A valine on a helix sits amid the site considered here, with a glutamate beside it and a strand and loops nearby. It belongs to the target, a MoaD/ThiS family protein from Chloroflexota, and the binder is a nanobody. Every structure and binding effect below is inferred by computation, not observed.

Target sequence: MRPKVKFILAGLLSKYAQGRREVEIEGGLTVERALEVLGIPSPMVGIVLVNGVQVTKDYFLQGDEVVKLVPLIGGG

Starting nanobody: QVQLQESGGGLVQPGGSLRLSCAASGSVSSINNMGWYRQTPGNQRELVATIYADGGRYYADSLKGRFTISRENAENTVYLQMNSLKPEDTAIYYCKYSEIDSSGILNPYWGQGTQVTVSS

Here is the predicted structure of the unmutated complex.
Amino acid sequence: MRPKVKFILAGLLSKYAQGRREVEIEGGLTVERALEVLGIPSPMVGIVLVNGVQVTKDYFLQGDEVVKLVPLIGGG
Amino acid sequence: QVQLQESGGGLVQPGGSLRLSCAASGSVSSINNMGWYRQTPGNQRELVATIYADGGRYYADSLKGRFTISRENAENTVYLQMNSLKPEDTAIYYCKYSEIDSSGILNPYWGQGTQVTVSS
């Protein structure tokens, strides 16, 4: 059994998980693939934080990470 | 265990229409989302459209309003109405279903894919 990755869904992103602020999926995938598994459209995510450090969507998640997804904030 | 059954693919001329369907059966619990992805040889799978538990919909920008996703709640079935089809829409279309269990674990399920070919 592969370790799970916990996703913290900031702001309106929780709507993609039935209003849940936290959801877990199996590790062993990039952030981009995790968004596909979660059903969160990649363009809706502006910032990805893995254990508090900003990463790109190509970052590979082994399992046991805590990933915060911050929605894309509209222009200024 | 959830099983997905896709149908509706095939060969169609440019400008034509197809309606894909995907039915989820088996031990179906609370649906988080259902949707459609497509893939061409040598490329990564791309999102086409998703419908969520609250009825919200998301469409990839590349569709330019030509496709419509809908859901029939009583049968756990989603549809993709594809209009004004172009050769670039040729791909294998995969249905995706996901659920979130009581522990907050999200489980995805994928269909086997259905071929859509747009050619004269």
């Amino acid at each position: 059994m592969r370790p799970k990755v916990k996703f913290i869904l900031a702001g309106l992103l929780s709507k993609y998980a039935q209003g849940r602020r936290e959801v877990e999926i199996e590790g062993g995938l990039t952030v981009e693939r995790a968004l596909e598994v979660l059903g969160i459209p990649s363009p809706m995510v502006g910032i990805v934080l893995v254990n508090g450090v900003q990463v790109t969507k190509d970052y590979f998640l082994q399992g046991d990470e805590v990933v915060k997804l911050v929605p894309l904030i509209g222009g200024g | 265990q959830v099983q997905l059954q896709e149908s509706g693919g095939g060969l169609v001329q440019p400008g034509g229409s197809l309606r894909l369907s995907c039915a989820a059966s088996g031990s179906v619990s609370s649906i988080n989302n259902m949707g459609w992805y497509r893939q061409t040889p040598g490329n990564q799978r791309e999102l086409v459209a998703t419908i969520y538990a609250d009825g919200g919909r998301y469409y990839a920008d590349s569709l330019k309003g030509r496709f419509t996703i809908s859901r029939e709640n009583a049968e756990n079935t989603v549809y993709l109405q594809m209009n004004s089809l172009k050769p670039e829409d040729t791909a294998i279309y995969y249905c995706k279903y996901s659920e979130i269990d009581s522990s907050g674990i999200l489980n995805p399920y994928w269909g086997q894919g259905t071929q859509v070919t747009v050619s004269s």

Numbering runs sequentially along each chain, without an antibody scheme. All mutations are in the binder, and each trial is compared with the reference, the best design so far.

## Position 30, asparagine

What does Ser30Asn do in CDR1? Computed binding stays about level, and the reference stands. Both side chains hydrogen-bond to the target's Gln18, so one small polar group seems able to replace the other, although binder Ile100 loses touch with target Val23.

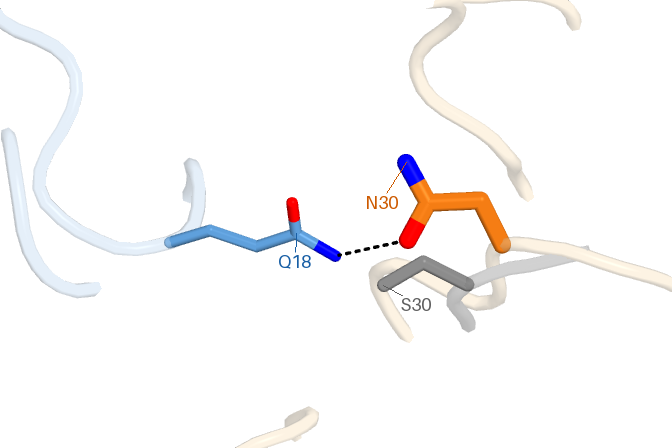
Ser30Asn beside target Gln18, with the old side chain gray, the new one orange and the target's residues blue. These views use one predicted model apiece and draw its polar contacts as dashes; the text follows the consensus of the predictions, so the two can differ.

## Position 30, leucine

And Ser30Leu, at the same spot? It is predicted to impair binding severely. Leucine's side chain cannot hydrogen-bond to target Gln18, a plausible cause, but the variant has no reliable pose in which to check.

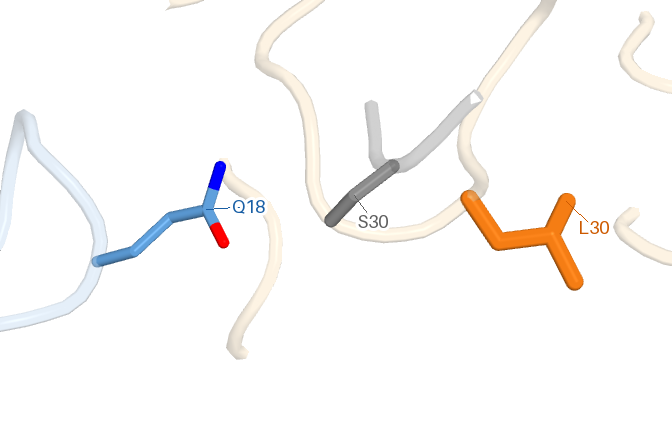
Ser30Leu near target Gln18, with the variant laid onto the earlier design's pose.

## Position 58, valine

What follows from Tyr58Val in CDR2? Computed binding goes down sharply. The tyrosine lies against the target's Pro41 and Met44. Valine is probably too short to cover that nonpolar patch, though the variant's placement is uncertain.

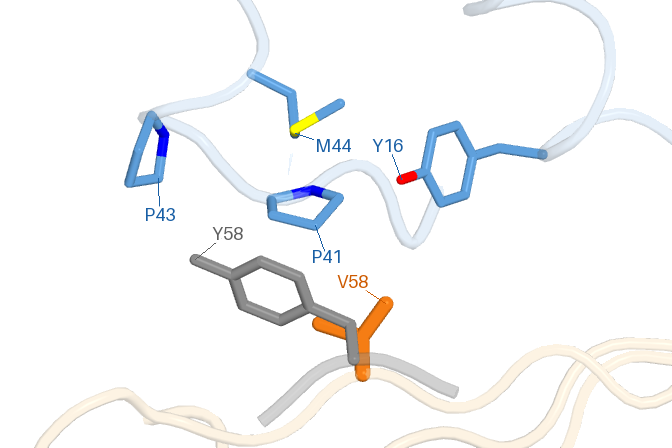
Tyr58Val with target Tyr16, Pro41, Pro43 and Met44.

## Position 101, serine

How does Asp101Ser fare in CDR3? Predicted binding is essentially unchanged, so the reference stays. This position hydrogen-bonds to target Arg20 through its backbone, which serine does too, suggesting that the charge is dispensable. Binder Ile100 again slips away from target Val23.

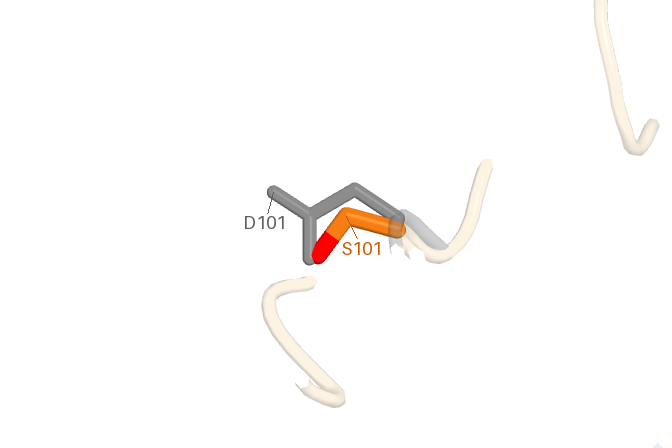
Asp101Ser, with no target residue near enough to draw.

## Position 52, leucine

What would you expect of Tyr52Leu in CDR2? It is predicted to improve binding, and the variant becomes the reference. Tyrosine rests on target Tyr16 and hydrogen-bonds to the backbone of Gly39. Leucine gives up that bond but fits against both Lys15 and Tyr16 of the target, so nonpolar fit along this helix may be worth more.

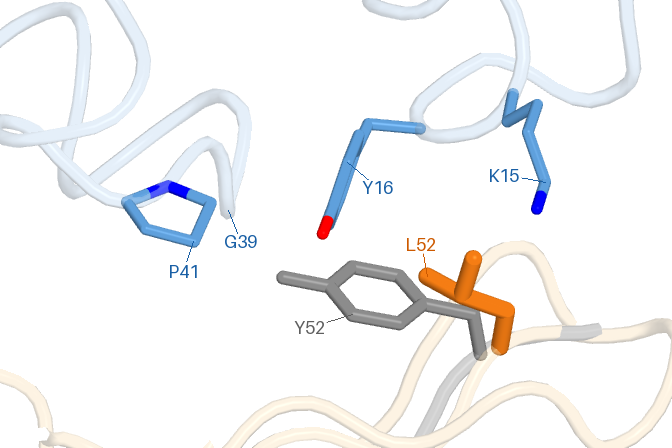
Tyr52Leu with target Lys15, Tyr16, Gly39 and Pro41.

## Positions 52 and 105

Where does Leu52Asp/Ile105Ser take us? Computed binding goes far down. Aspartate loses target Tyr16 and only grazes Lys15, while serine replaces packing against target Lys4 with a hydrogen bond. Binder Leu106 also leaves target Ile25, and binder Arg45 nears the similarly charged target Arg33. Lost packing is a likely cause, but neither mutation can be blamed alone.

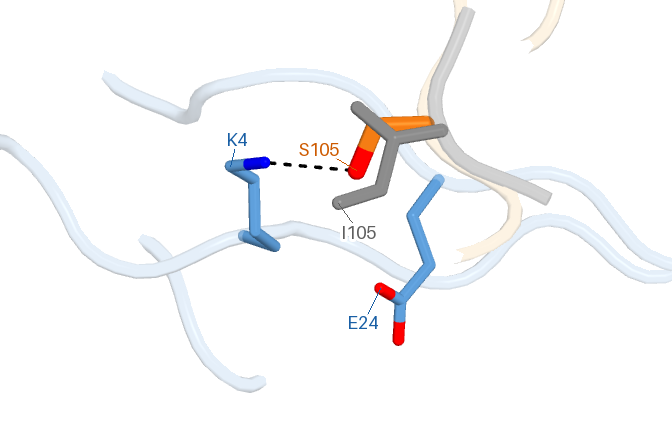
Ile105Ser with target Lys4 and Glu24.

## Position 100, leucine

Does Ile100Leu, an exchange of isomers, matter? It is predicted to impair binding greatly. Isoleucine nestles against the target's Ala17 and Arg20, whereas the leucine variant cannot be placed with confidence. Since only the branching differs, the fit here may depend closely on shape.

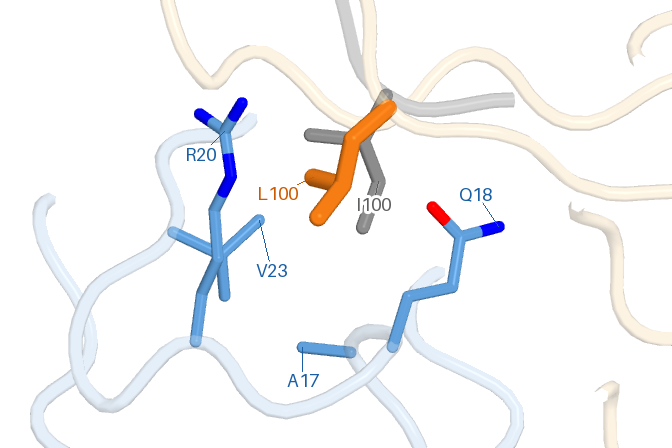
Ile100Leu with target Ala17, Gln18, Arg20 and Val23.

## Position 105, arginine

What about Ile105Arg? Computed binding drops steeply. Arginine still lies along target Lys4 but sets one positive charge beside another, so repulsion probably contributes. Elsewhere, binder Ile100 gains target Gln18, but binder Leu106 loses target Ile25 and binder Arg45 approaches target Arg33.

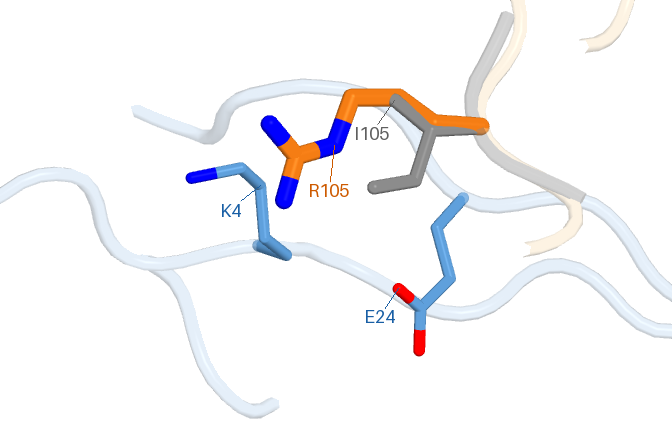
Ile105Arg with target Lys4 and Glu24.

## Position 104, glutamate

What happens when Gly104Glu adds a side chain? Computed binding goes down. The backbone hydrogen bond with target Glu24 survives, but the new carboxylate sits near the target's Glu22. That repulsion may outweigh the contacts that binder Ile31 and Ile100 gain with target Gln18.

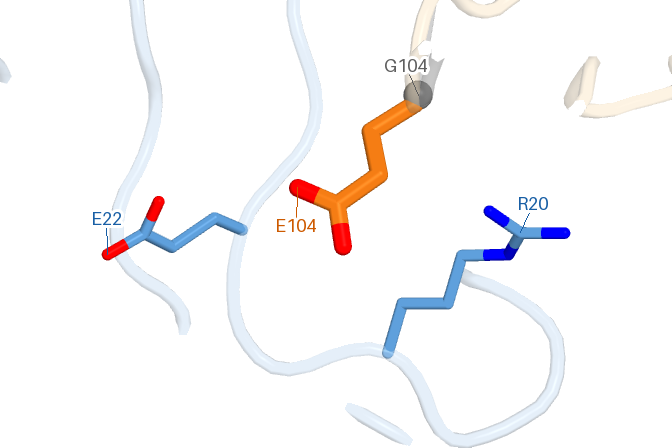
Gly104Glu with target Arg20 and Glu22.

## Position 58, phenylalanine

Which way does Tyr58Phe move things? Removing the hydroxyl is predicted to impair binding. The ring keeps the target's Pro41 and Met44 and even adds Pro43, so the contacts do not explain the loss.

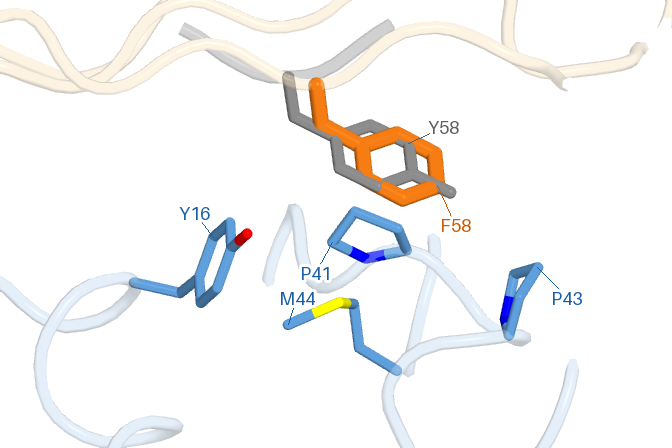
Tyr58Phe with target Tyr16, Pro41, Pro43 and Met44.

## Positions 33 and 108

What comes of Asn33Asp/Pro108Ala, spanning CDR1 and CDR3? Computed binding goes up, and both mutations join Tyr52Leu in the reference. Position 33 loses its hydrogen bond to the backbone of target Tyr16 and merely brushes Tyr16 and Gln18. Alanine hardly reaches target Val37, where proline rested. Binder Ile31 and Ile100 gain contact with target Gln18, while binder Arg45 nears target Arg33. These mixed changes offer no clear explanation, and neither mutation earns the credit alone.

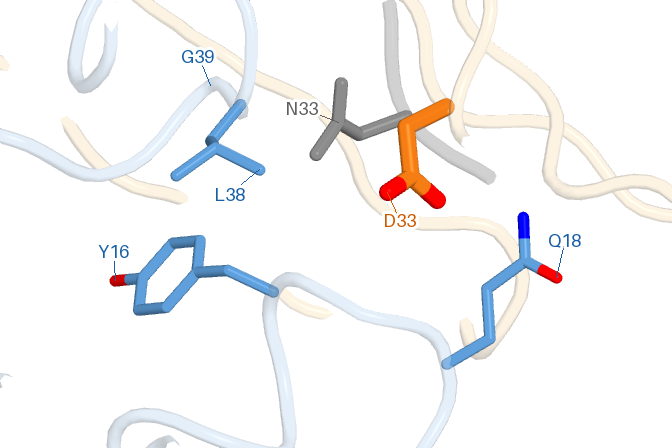
Asn33Asp with target Tyr16, Gln18, Leu38 and Gly39.

## Positions 31 and 58

How about Ile31Phe/Tyr58Asn? The pair is predicted to impair binding heavily. Phenylalanine loses isoleucine's contact with target Gln18 and finds no lasting replacement. Asparagine leaves the target's Pro41 and Met44 and only skims Lys15. Either loss of packing could contribute.

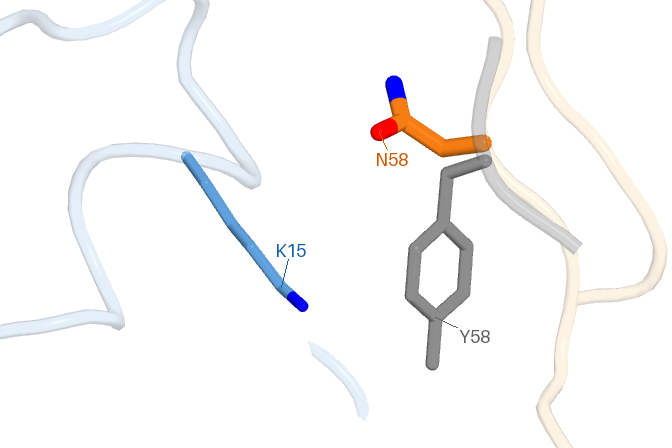
Tyr58Asn near target Lys15, with the old binder laid onto the new pose.

## Positions 96 and 104

What is your guess for Lys96Arg/Gly104Thr? Computed binding goes down. Arginine keeps lysine's hydrogen bonds to the target backbone at Glu36 and Val37 and adds Leu38, but no longer packs against Val37. Threonine preserves the backbone bond with target Glu24. The cost may lie in the lost packing or in giving up glycine's flexibility.

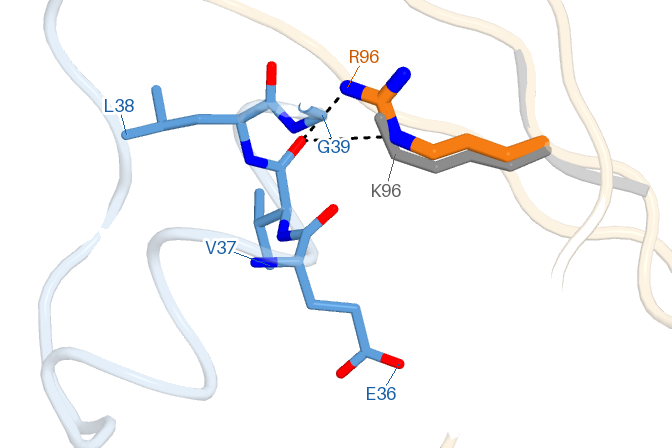
Lys96Arg with target Glu36, Val37, Leu38 and Gly39.

## Position 106, histidine

How does the design respond to Leu106His? Predicted binding falls a long way, and no dependable pose emerges. Leucine sits among the target's Val23, Ile25, Val37 and Leu38, between strand and helix, while its backbone pairs with that of Glu24. A flat, polar ring probably suits this hydrophobic cluster poorly.

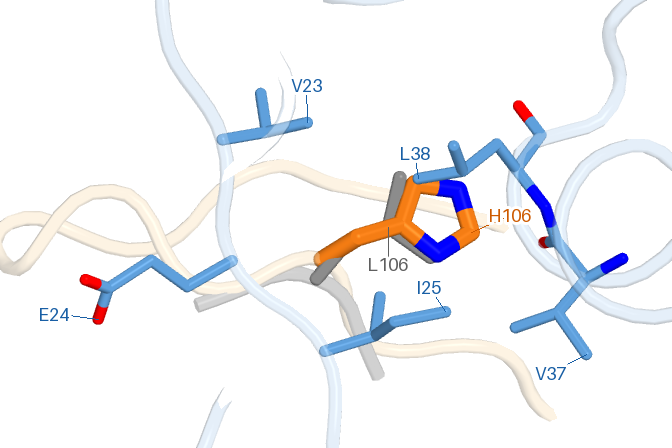
Leu106His with target Val23, Glu24, Ile25, Val37 and Leu38.

## Positions 58 and 104

What do the arginines of Tyr58Arg/Gly104Arg bring? They are predicted to impair binding severely. Without a trustworthy pose, we cannot follow the packing on target Pro41 and Met44 or the backbone bond with Glu24. Earlier trials make the lost tyrosine a suspect, but position 104 may share the blame.

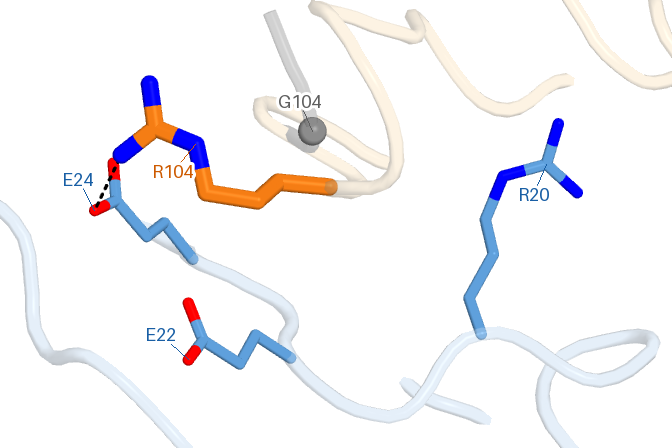
Gly104Arg with target Arg20, Glu22 and Glu24.

## Position 100, glutamate

What if Ile100Glu introduces a negative charge? Computed binding goes down markedly, by a large margin. Glutamate forms a salt bridge with target Arg20 but forfeits isoleucine's packing against Ala17, Gln18, Arg20 and Val23. The pose shifts: binder Leu52 trades target Lys15 for Gln18, and binder Ile31 and Tyr37 lose their packing on target Gln18 and Glu36, respectively. Charge pairing apparently cannot replace a close fit here.

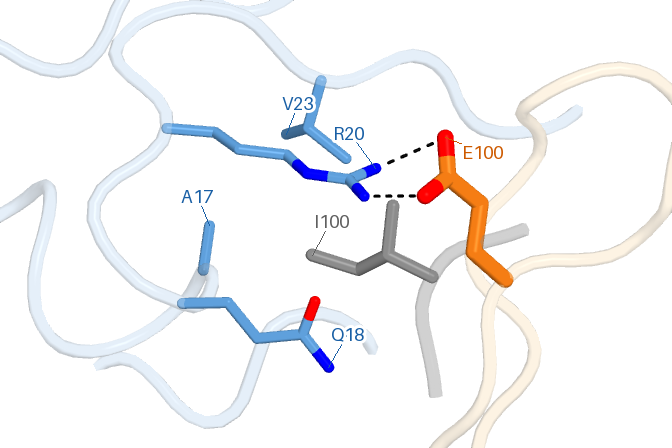
Ile100Glu with target Ala17, Gln18, Arg20 and Val23.

## Positions 96 and 106

Where does Lys96Gln/Leu106Val lead? Computed binding is much lower, and the pose is unresolved. Glutamine removes the positive charge beside the target backbone at Glu36 and Val37, while valine shortens the side chain facing the hydrophobic cluster. Either could be responsible.

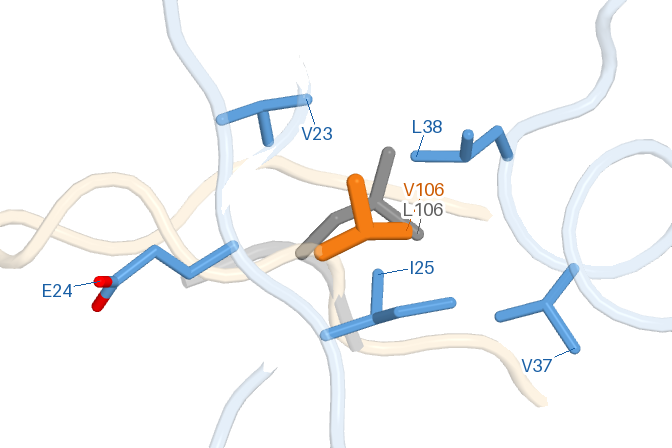
Leu106Val with target Val23, Glu24, Ile25, Val37 and Leu38, the variant laid onto the earlier design's pose.

## What the predictions favor

The best design carries Asn33Asp/Tyr52Leu/Pro108Ala. It is predicted to bind far better than the start, with moderate confidence in the modelled interface.

Final nanobody: QVQLQESGGGLVQPGGSLRLSCAASGSVSSINDMGWYRQTPGNQRELVATILADGGRYYADSLKGRFTISRENAENTVYLQMNSLKPEDTAIYYCKYSEIDSSGILNAYWGQGTQVTVSS

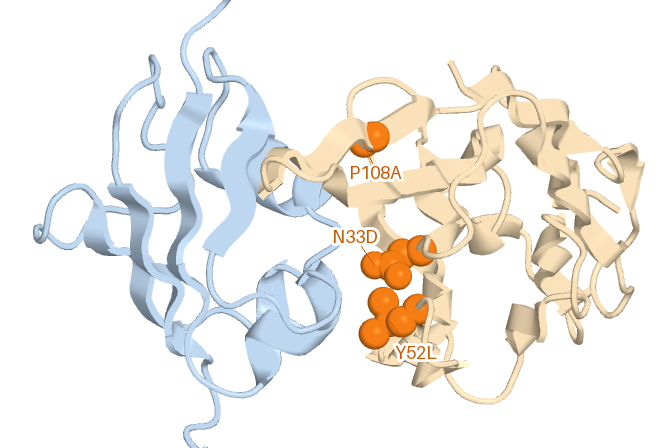
The whole final complex, with the target pale blue, the binder pale orange and side chains that differ from the start as orange spheres.

So what does this target want? The predictions favor a closely fitted, largely nonpolar CDR3 surface: Leu106 in the target's cluster around Val37, Ile100 against its Ala17, Gln18, Arg20 and Val23, and Ile105 along its Lys4. Binder Gly104 and Lys96 supply hydrogen bonds to the target backbone.

In CDR2 they favor leucine at 52, against target Lys15 and Tyr16, and tyrosine at 58, over target Pro41 and Met44. Binder Asp33 and Ala108 are favored as a pair, for unclear reasons. The framework's Tyr37, Arg45 and Trp110 gather around target Glu36, and its Leu47 meets target Pro41, though none of these is tested.

Small polar exchanges at binder positions 30 and 101 appear tolerated. The predictions argue against leucine at 30, like charges beside target Lys4 or Glu22, polar replacements at 100 or 106, and even subtle reshaping of the binder's Ile100 or Tyr58.